# Side-chain swaps in a minibinder against an AsnC family regulator

An isoleucine on one helix of the target, an AsnC family transcriptional regulator, marked the spot where a strand and a helix of the starting minibinder came together. That helix offered both hydrophobic and acidic side chains, and beside it ran a β-strand with backbone groups available for pairing.

Target sequence: MRYQQGSCGCVRNFVTGRWHNVANPAPNSTRKFSSLTRYFSVTSVELDAIDLKILRELQRDGRMTNVELAERVGISAPPCLRRVRKLEEADVIQGYHAMLNAPKLGFDLVAFCMIGLKRQSDSNLKAFAAATGGWSLVRQAWMVSGESDFLLHCVAKNLTEFQDFVIEVLTADENVDTVRTMLTIRQVKRVGLVEI

Starting binder, 81 residues: SDDDGPLLLKVLFKFVSKDNNTIKVEISVENDKAPEKLRELAKEIPEVEGGGEKNIVEFTVPKKEAKKAMKLFSEIIEEFM

In silico complex, binder last:
């Protein structure tokens, strides 16, 4: 466990980083643990109870005005705005986006692809990951654990367009060994809220 | 209601590169009629070897023919979707 402990119940601290690591779930009093954080790009954000209320409200309605938000969280508008900006600058709020209704825009097919590569060297994994950036049918992509290497979230106008992409792009890639496609039948839940 | 439509077709496609020029396609279809129609179509397409049992339909196809073959198979599958 790498999270800071000992915080009161109203405050949460987050540590973000790269491949470097702290030696235990909580910093102890030794200076050696302070030195170990040098391998770690640390972004520490203290969130108090008002910050958490702001996040809860904005997660439910990202178009809420700052005046209304301030009223709901029990502070005046200027400090509310400063808190929101701080949360945005700290990348706790990563952005605001409209959720579009794809079927009403003519995108009738949602599918997932599990990709198995022939070779999984670091360079081969990076090359495939970079290639996904050019594929407009792919909305999201993850490198995954298990027997497959990548999971692709695809949205297409219809089955023909999707299968053309699978054949002409995915199976045509020299390093792609297997493609398993799963067609979704129906979306049963939209993006859920983060429980905070 | 409309969510009880006659076909909630569970379909899985698996594509496996057999070599530089050939792929194997496995289509798993939970439907009483679709597997037979897919196998009958495979007999009509040159250079496609069909197979499989029950609800799993297998094809081995040259890569240059794969787009045409999959278009025809997809049209059949869409009849059951």
């Amino acid at each position: 466990m790498r999270y800071q402990q000992g915080s009161c119940g109203c405050v949460r601290n987050f540590v973000t980083g790269r491949w470097h690591n702290v030696a235990n779930p909580a910093p102890n009093s030794t200076r050696k643990f302070s030195s170990l954080t040098r391998y770690f790009s640390v972004t520490s954000v203290e969130l108090d109870a008002i910050d958490l209320k702001i996040l809860r409200e904005l997660q439910r309605d990202g178009r809420m005005t700052n005046v209304e938000l301030a009223e709901r969280v029990g502070i005046s508008a200027p400090p509310c705005l400063r808190r929101v900006r701080k949360l945005e600058e700290a990348d706790v709020i990563q952005g605001y986006h409209a959720m579009l209704n794809a079927p009403k825009l003519g995108f009738d097919l949602v599918a997932f692809c599990m990709i198995g590569l022939k070779r999984q060297s670091d360079s081969n994994l990076k090359a495939f990951a970079a290639a996904t950036g050019g594929w407009s049918l792919v909305r999201q992509a993850w490198m995954v654990s298990g027997e497959s290497d990548f999971l692709l979230h695809c949205v297409a106008k219809n089955l023909t367009e999707f299968q053309d992409f699978v054949i002409e792009v995915l199976t045509a890639d020299e390093n792609v060994d297997t493609v398993r496609t799963m067609l979704t039948i129906r979306q049963v839940k939209r993006v859920g809220l983060v429980e905070i | 209601s409309d969510d009880d439509g006659p076909l909630l077709l569970k379909v899985l496609f698996k594509f496996v590169s057999k070599d530089n020029n050939t792929i194997k396609v496995e289509i798993s279809v939970e439907n009483d009629k679709a597997p037979e129609k897919l196998r009958e179509l495979a007999k009509e397409i040159p250079e496609v070897e069909g197979g499989g049992e029950k609800n799993i339909v297998e094809f081995t196809v040259p890569k240059k023919e794969a787009k045409k073959a999959m278009k025809l198979f997809s049209e059949i599958i869409e009849e059951f979707m």

The binder's first strand paired with the target through backbone hydrogen bonds from F13, F15 and S17 to target T181, V179 and D177. Its second helix lay across target L159, D164, I167 and E168. All structures and binding outcomes here were computed, not measured. Each mutant was built on the current lead and compared with it.

## L9I + K67H

Binder L9, in a loop, grazed target I185, while K67 on the second helix lay against target D164 and E168 and formed a salt bridge with the latter. Predicted binding was reduced, and the mutant was dropped. It had no reliable pose from which to read contacts. Histidine is shorter than lysine and mostly uncharged, so it may have served the acidic patch poorly, though L9I could also be responsible.

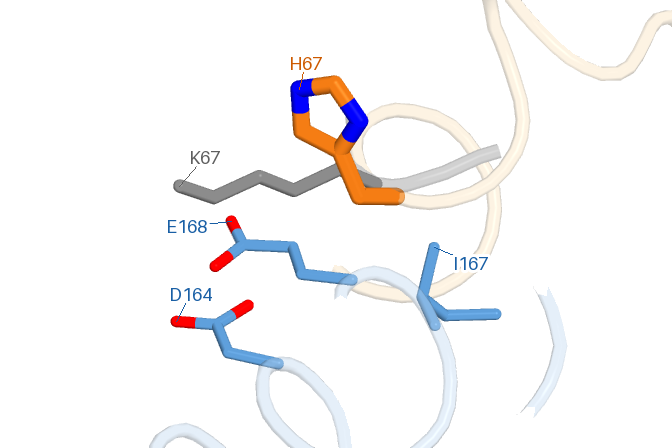
K67H near target D164, I167 and E168, with the old side chain gray, the new one orange and target residues blue. These views use one predicted model apiece and draw its polar contacts as dashes; the text counts only contacts that most of the models share.

## L12E + A66L

L12 on the binder's first strand rested on target M182, and A66 on its second helix touched target I167. The pair came out ahead in the prediction and became the current lead. E12 kept the M182 contact and added a salt bridge to target R180, while L66 stayed on I167, which binder F15 no longer touched. Charge pairing and a larger hydrophobic side chain could both have helped.

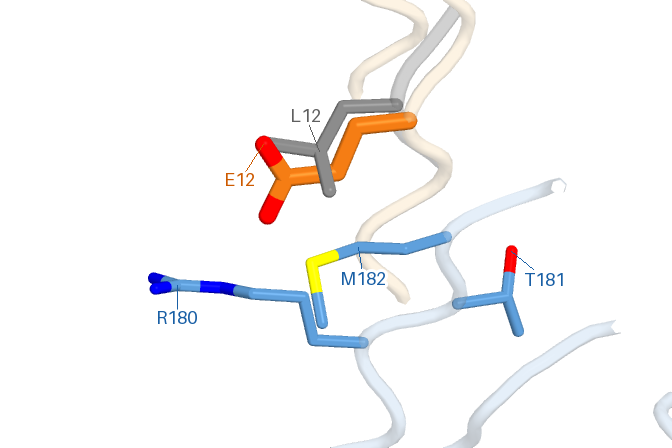
L12E beside target R180, T181 and M182.

## L8A + K67R

Binder L8, in a loop, now only brushed target I185, and K67 paired with target E168. Predicted binding was essentially unchanged, so the lead stood. A8 packed on I185, and R67 bridged both D164 and E168. Either basic residue seemed to suit this patch.

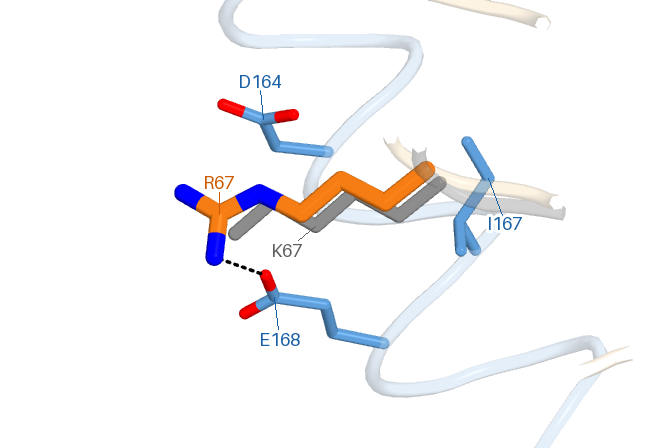
K67R with target D164, I167 and E168.

## V16H + S74M

V16 on the binder strand lay at the fringe of target D177 and T178, and helical S74 touched target L159. The swaps were predicted to be neutral and were not kept. H16 settled on T178, displacing or replacing the contact from binder K14, and M74 reached target Q163 as well as L159. The added bulk brought no evident net gain.

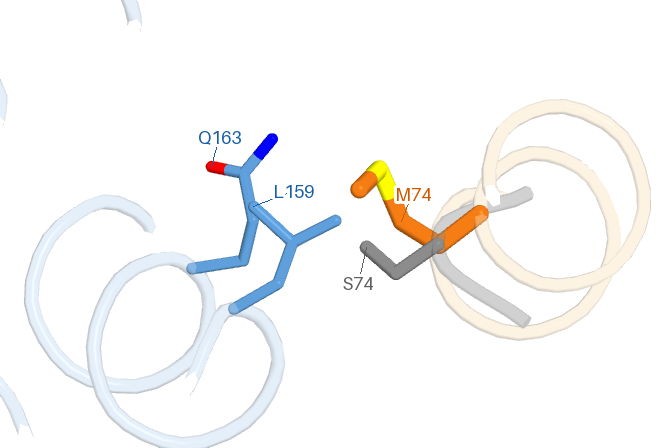
S74M next to target L159 and Q163.

## F15Y + K71R

Binder F15 packed against target V166, T171 and V179, whereas K71 on the second helix had no stable partner. This mutant was a better predicted binder and took over as lead. Y15 preserved the ring's packing and added a hydrogen bond to target Q163. R71 lay against target T160 and formed a salt bridge with D164. Both gained suitable polar partners, so their contributions could not be separated.

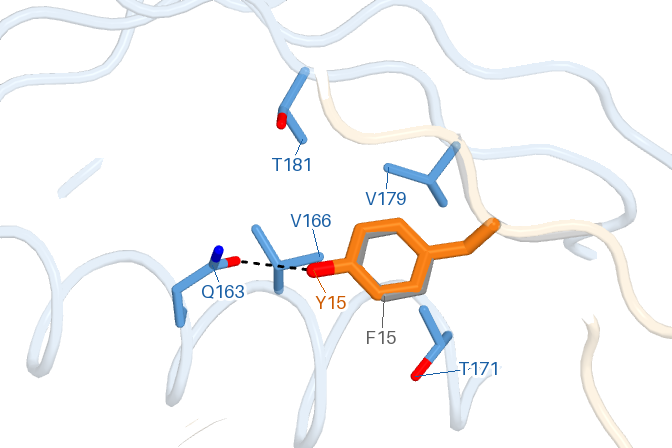
F15Y among target Q163, V166, T171, V179 and T181.

## K14T + S17N

On the binder strand, K14 touched target T178 and S17 paired with the backbone of target D177. The prediction came out level, and neither swap was retained. N17 added hydrogen bonds to the backbone of target T171 and V176, but T14 only skimmed the target strand. A gain may have offset a loss, or neither mattered much.

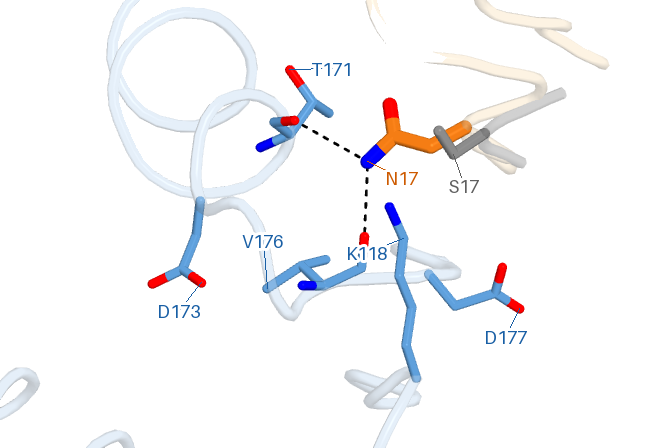
S17N with target K118, T171, D173, V176 and D177.

## Y15L + M81V

Binder Y15 hydrogen-bonded to target Q163 and covered V166, T171 and V179, while the terminal M81 grazed target L109 and L159. Predicted binding was reduced, leaving the lead in place. L15 held the backbone pairing but packed only on T171, and V81 had no steady contact. Packing of binder E12 on target R180 also lapsed. Losing the ring and its hydroxyl seemed the likelier cause, since M81 had been peripheral.

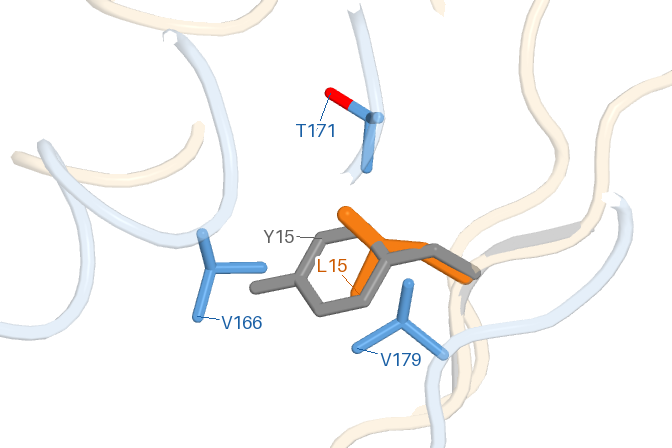
Y15L near target V166, T171 and V179, with the old binder laid onto the new pose.

## E12L + E78R

Binder E12 formed the salt bridge with target R180, and E78, late in the second helix, packed on target L159 and hydrogen-bonded to its backbone. The combination was predicted to be deleterious and was set aside. L12 touched only M182. R78 hydrogen-bonded to target T160, but both it and binder I77 lost hold of L159. The missing charge pair was a plausible cause, as was the looser helix end.

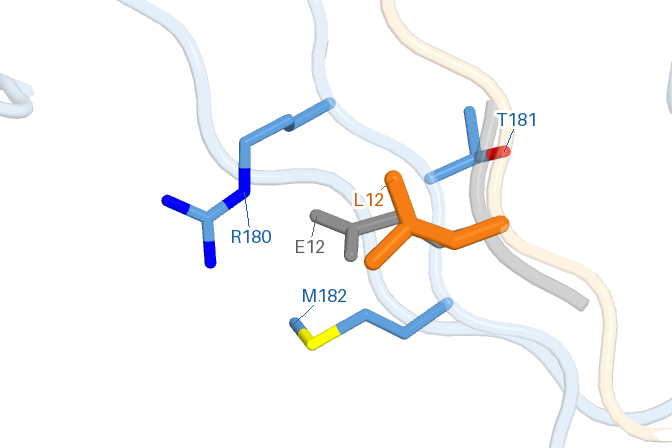
E12L opposite target R180, T181 and M182.

## V16T + E78K

Binder V16 made only glancing contact with target D177 and T178, and E78 sat on target L159. Predicted binding held steady, as did the lead. T16 packed on T178, and K78 kept the L159 contact while hydrogen-bonding to T160. Position 78 apparently tolerated a charge reversal, which made E12L the stronger suspect in the previous mutant.

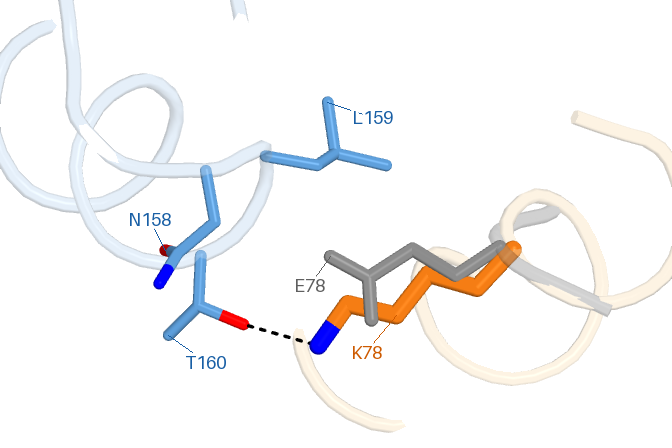
E78K beside target N158, L159 and T160.

## S74N + E78A

Binder S74 and E78 both touched target L159, the glutamate also bonding to its backbone. This mutant was neither a better nor a poorer predicted binder, and was not adopted. N74 stayed on L159 and gained a hydrogen bond to target Q163, while A78 and binder I77 lost contact. E78 looked dispensable, unless N74 compensated.

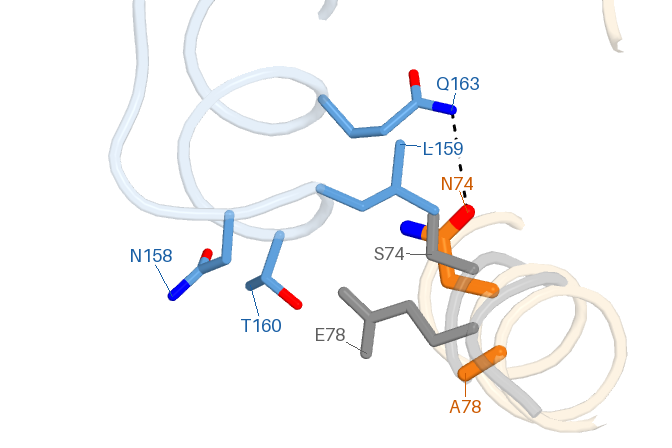
S74N and E78A with target N158, L159, T160 and Q163.

## V16T + S17N + A34L + S74T

Binder V16 grazed target D177 and T178, S17 paired with D177, and S74 touched L159. A34, on the first helix, had no steady target contact. Together the swaps improved predicted binding, and all were carried forward. T16 packed on T178, N17 added a hydrogen bond to the backbone of target V176, and T74 remained on L159. L34 stayed off the interface. V16T and S17N had each appeared in neutral mutants, so small effects may have added up, or the other swaps may have mattered.

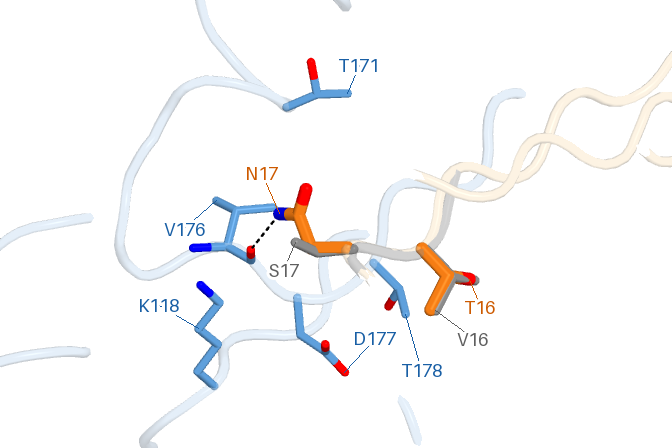
S17N and V16T near target K118, T171, V176, D177 and T178.

## L8M + Y15T

Binder L8 rested on target I185, and Y15 spanned target Q163, V166, T171 and V179. The mutant fell behind in the prediction and was discarded. M8 still touched I185. T15 kept the backbone pairing and hydrogen-bonded to T171, but lost the ring's packing and the bond to Q163. As with leucine, a smaller side chain probably left this site underfilled.

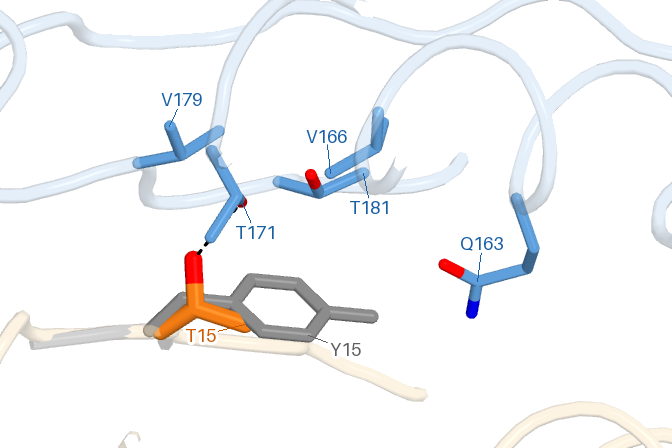
Y15T among target Q163, V166, T171, V179 and T181.

## L8Y + K67R

Binder L8 touched target I185, and K67 bridged to target E168. Predicted binding was about the same, so the lead was retained. Y8 and R67 reproduced those contacts, again suggesting that lysine and arginine were interchangeable here.

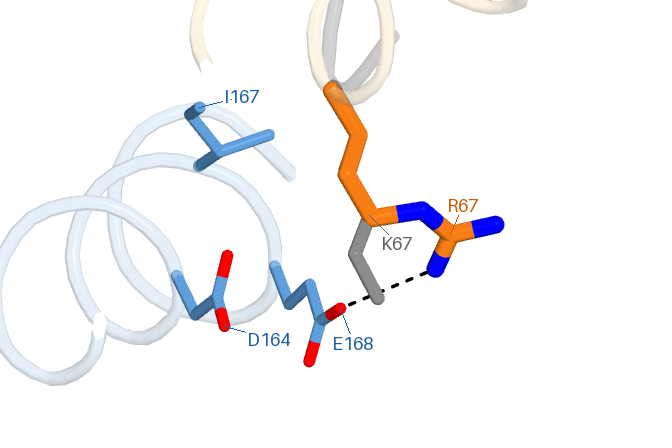
K67R facing target D164, I167 and E168.

## L8P + P46K

Binder L8 lay on target I185, while P46, in another loop, had no lasting target contact. The pair was predicted to be neutral and was not kept. P8 still packed on I185, and K46 found no partner. Position 8 seemed indifferent to side-chain shape.

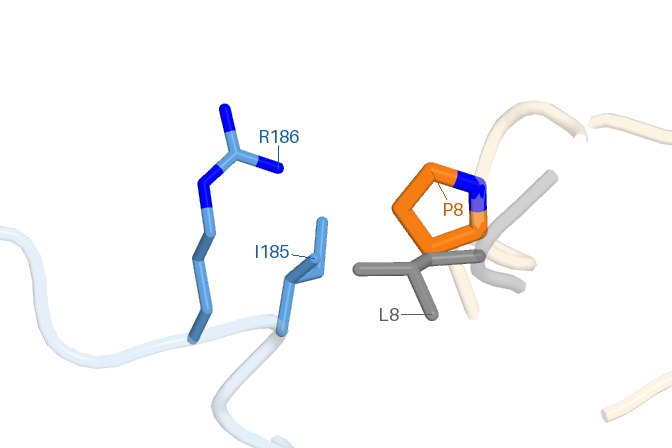
L8P beside target I185 and R186.

## A69V + E75K

Neither A69 nor E75, both on the binder's second helix, made steady contact with the target. The mutant came out ahead in the prediction and became the lead. V69 and K75 made no steady contact either, so the interface did not explain the gain. Altered internal packing or overall charge was conceivable.

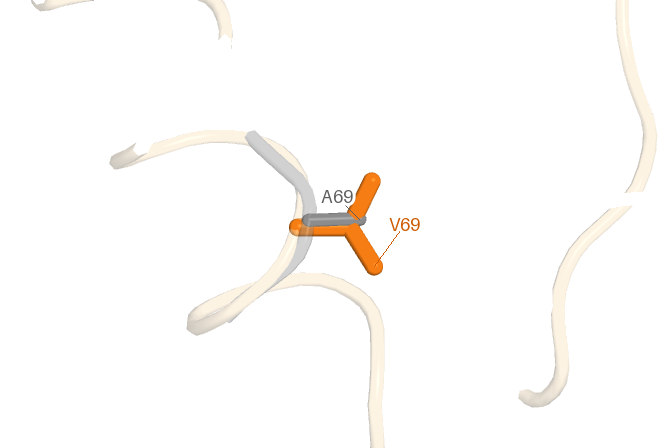
A69V, with no target residue close enough to be drawn.

## The final design

The best design carried L12E + F15Y + V16T + S17N + A34L + A66L + A69V + K71R + S74T + E75K. It was a far better predicted binder than the start, with a confidently modelled interface.

Final sequence: SDDDGPLLLKVEFKYTNKDNNTIKVEISVENDKLPEKLRELAKEIPEVEGGGEKNIVEFTVPKKELKKVMRLFTKIIEEFM

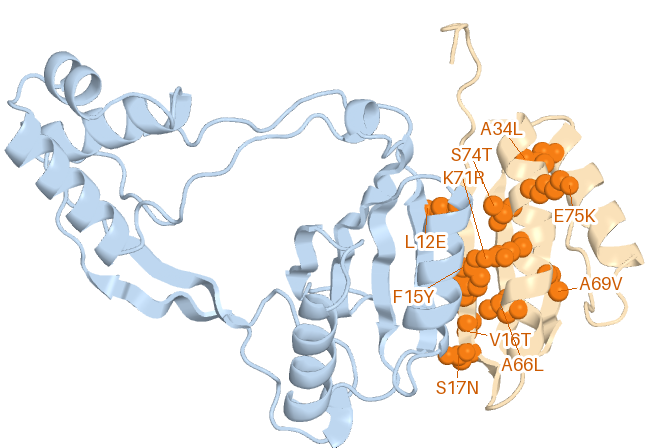
The final complex, with the target pale blue, the binder pale orange and side chains that differ from the start as orange spheres.

## What the target wants

The predictions favored a binder strand paired with target D177, V179 and T181. On it, position 15 did best with an aromatic ring over target V166, T171 and V179, with tyrosine also reaching Q163. They favored glutamate at binder position 12, opposite target R180. Threonine and asparagine at 16 and 17 fitted the strand's end, though their individual value remained uncertain.

On the binder helix, the favored arrangement put hydrophobic residues at 66 and 70 on target I167, and basic ones at 67 and 71 against target E168 and D164. Binder positions 74, 77 and 78 covered target L159, with latitude at 74 and 78. Position 8 was similarly permissive.

The swaps to avoid, by these predictions, were smaller nonaromatic residues at 15, loss of the acid at 12 and possibly histidine at 67. Each was tested alongside another swap, so these assignments remain inferences.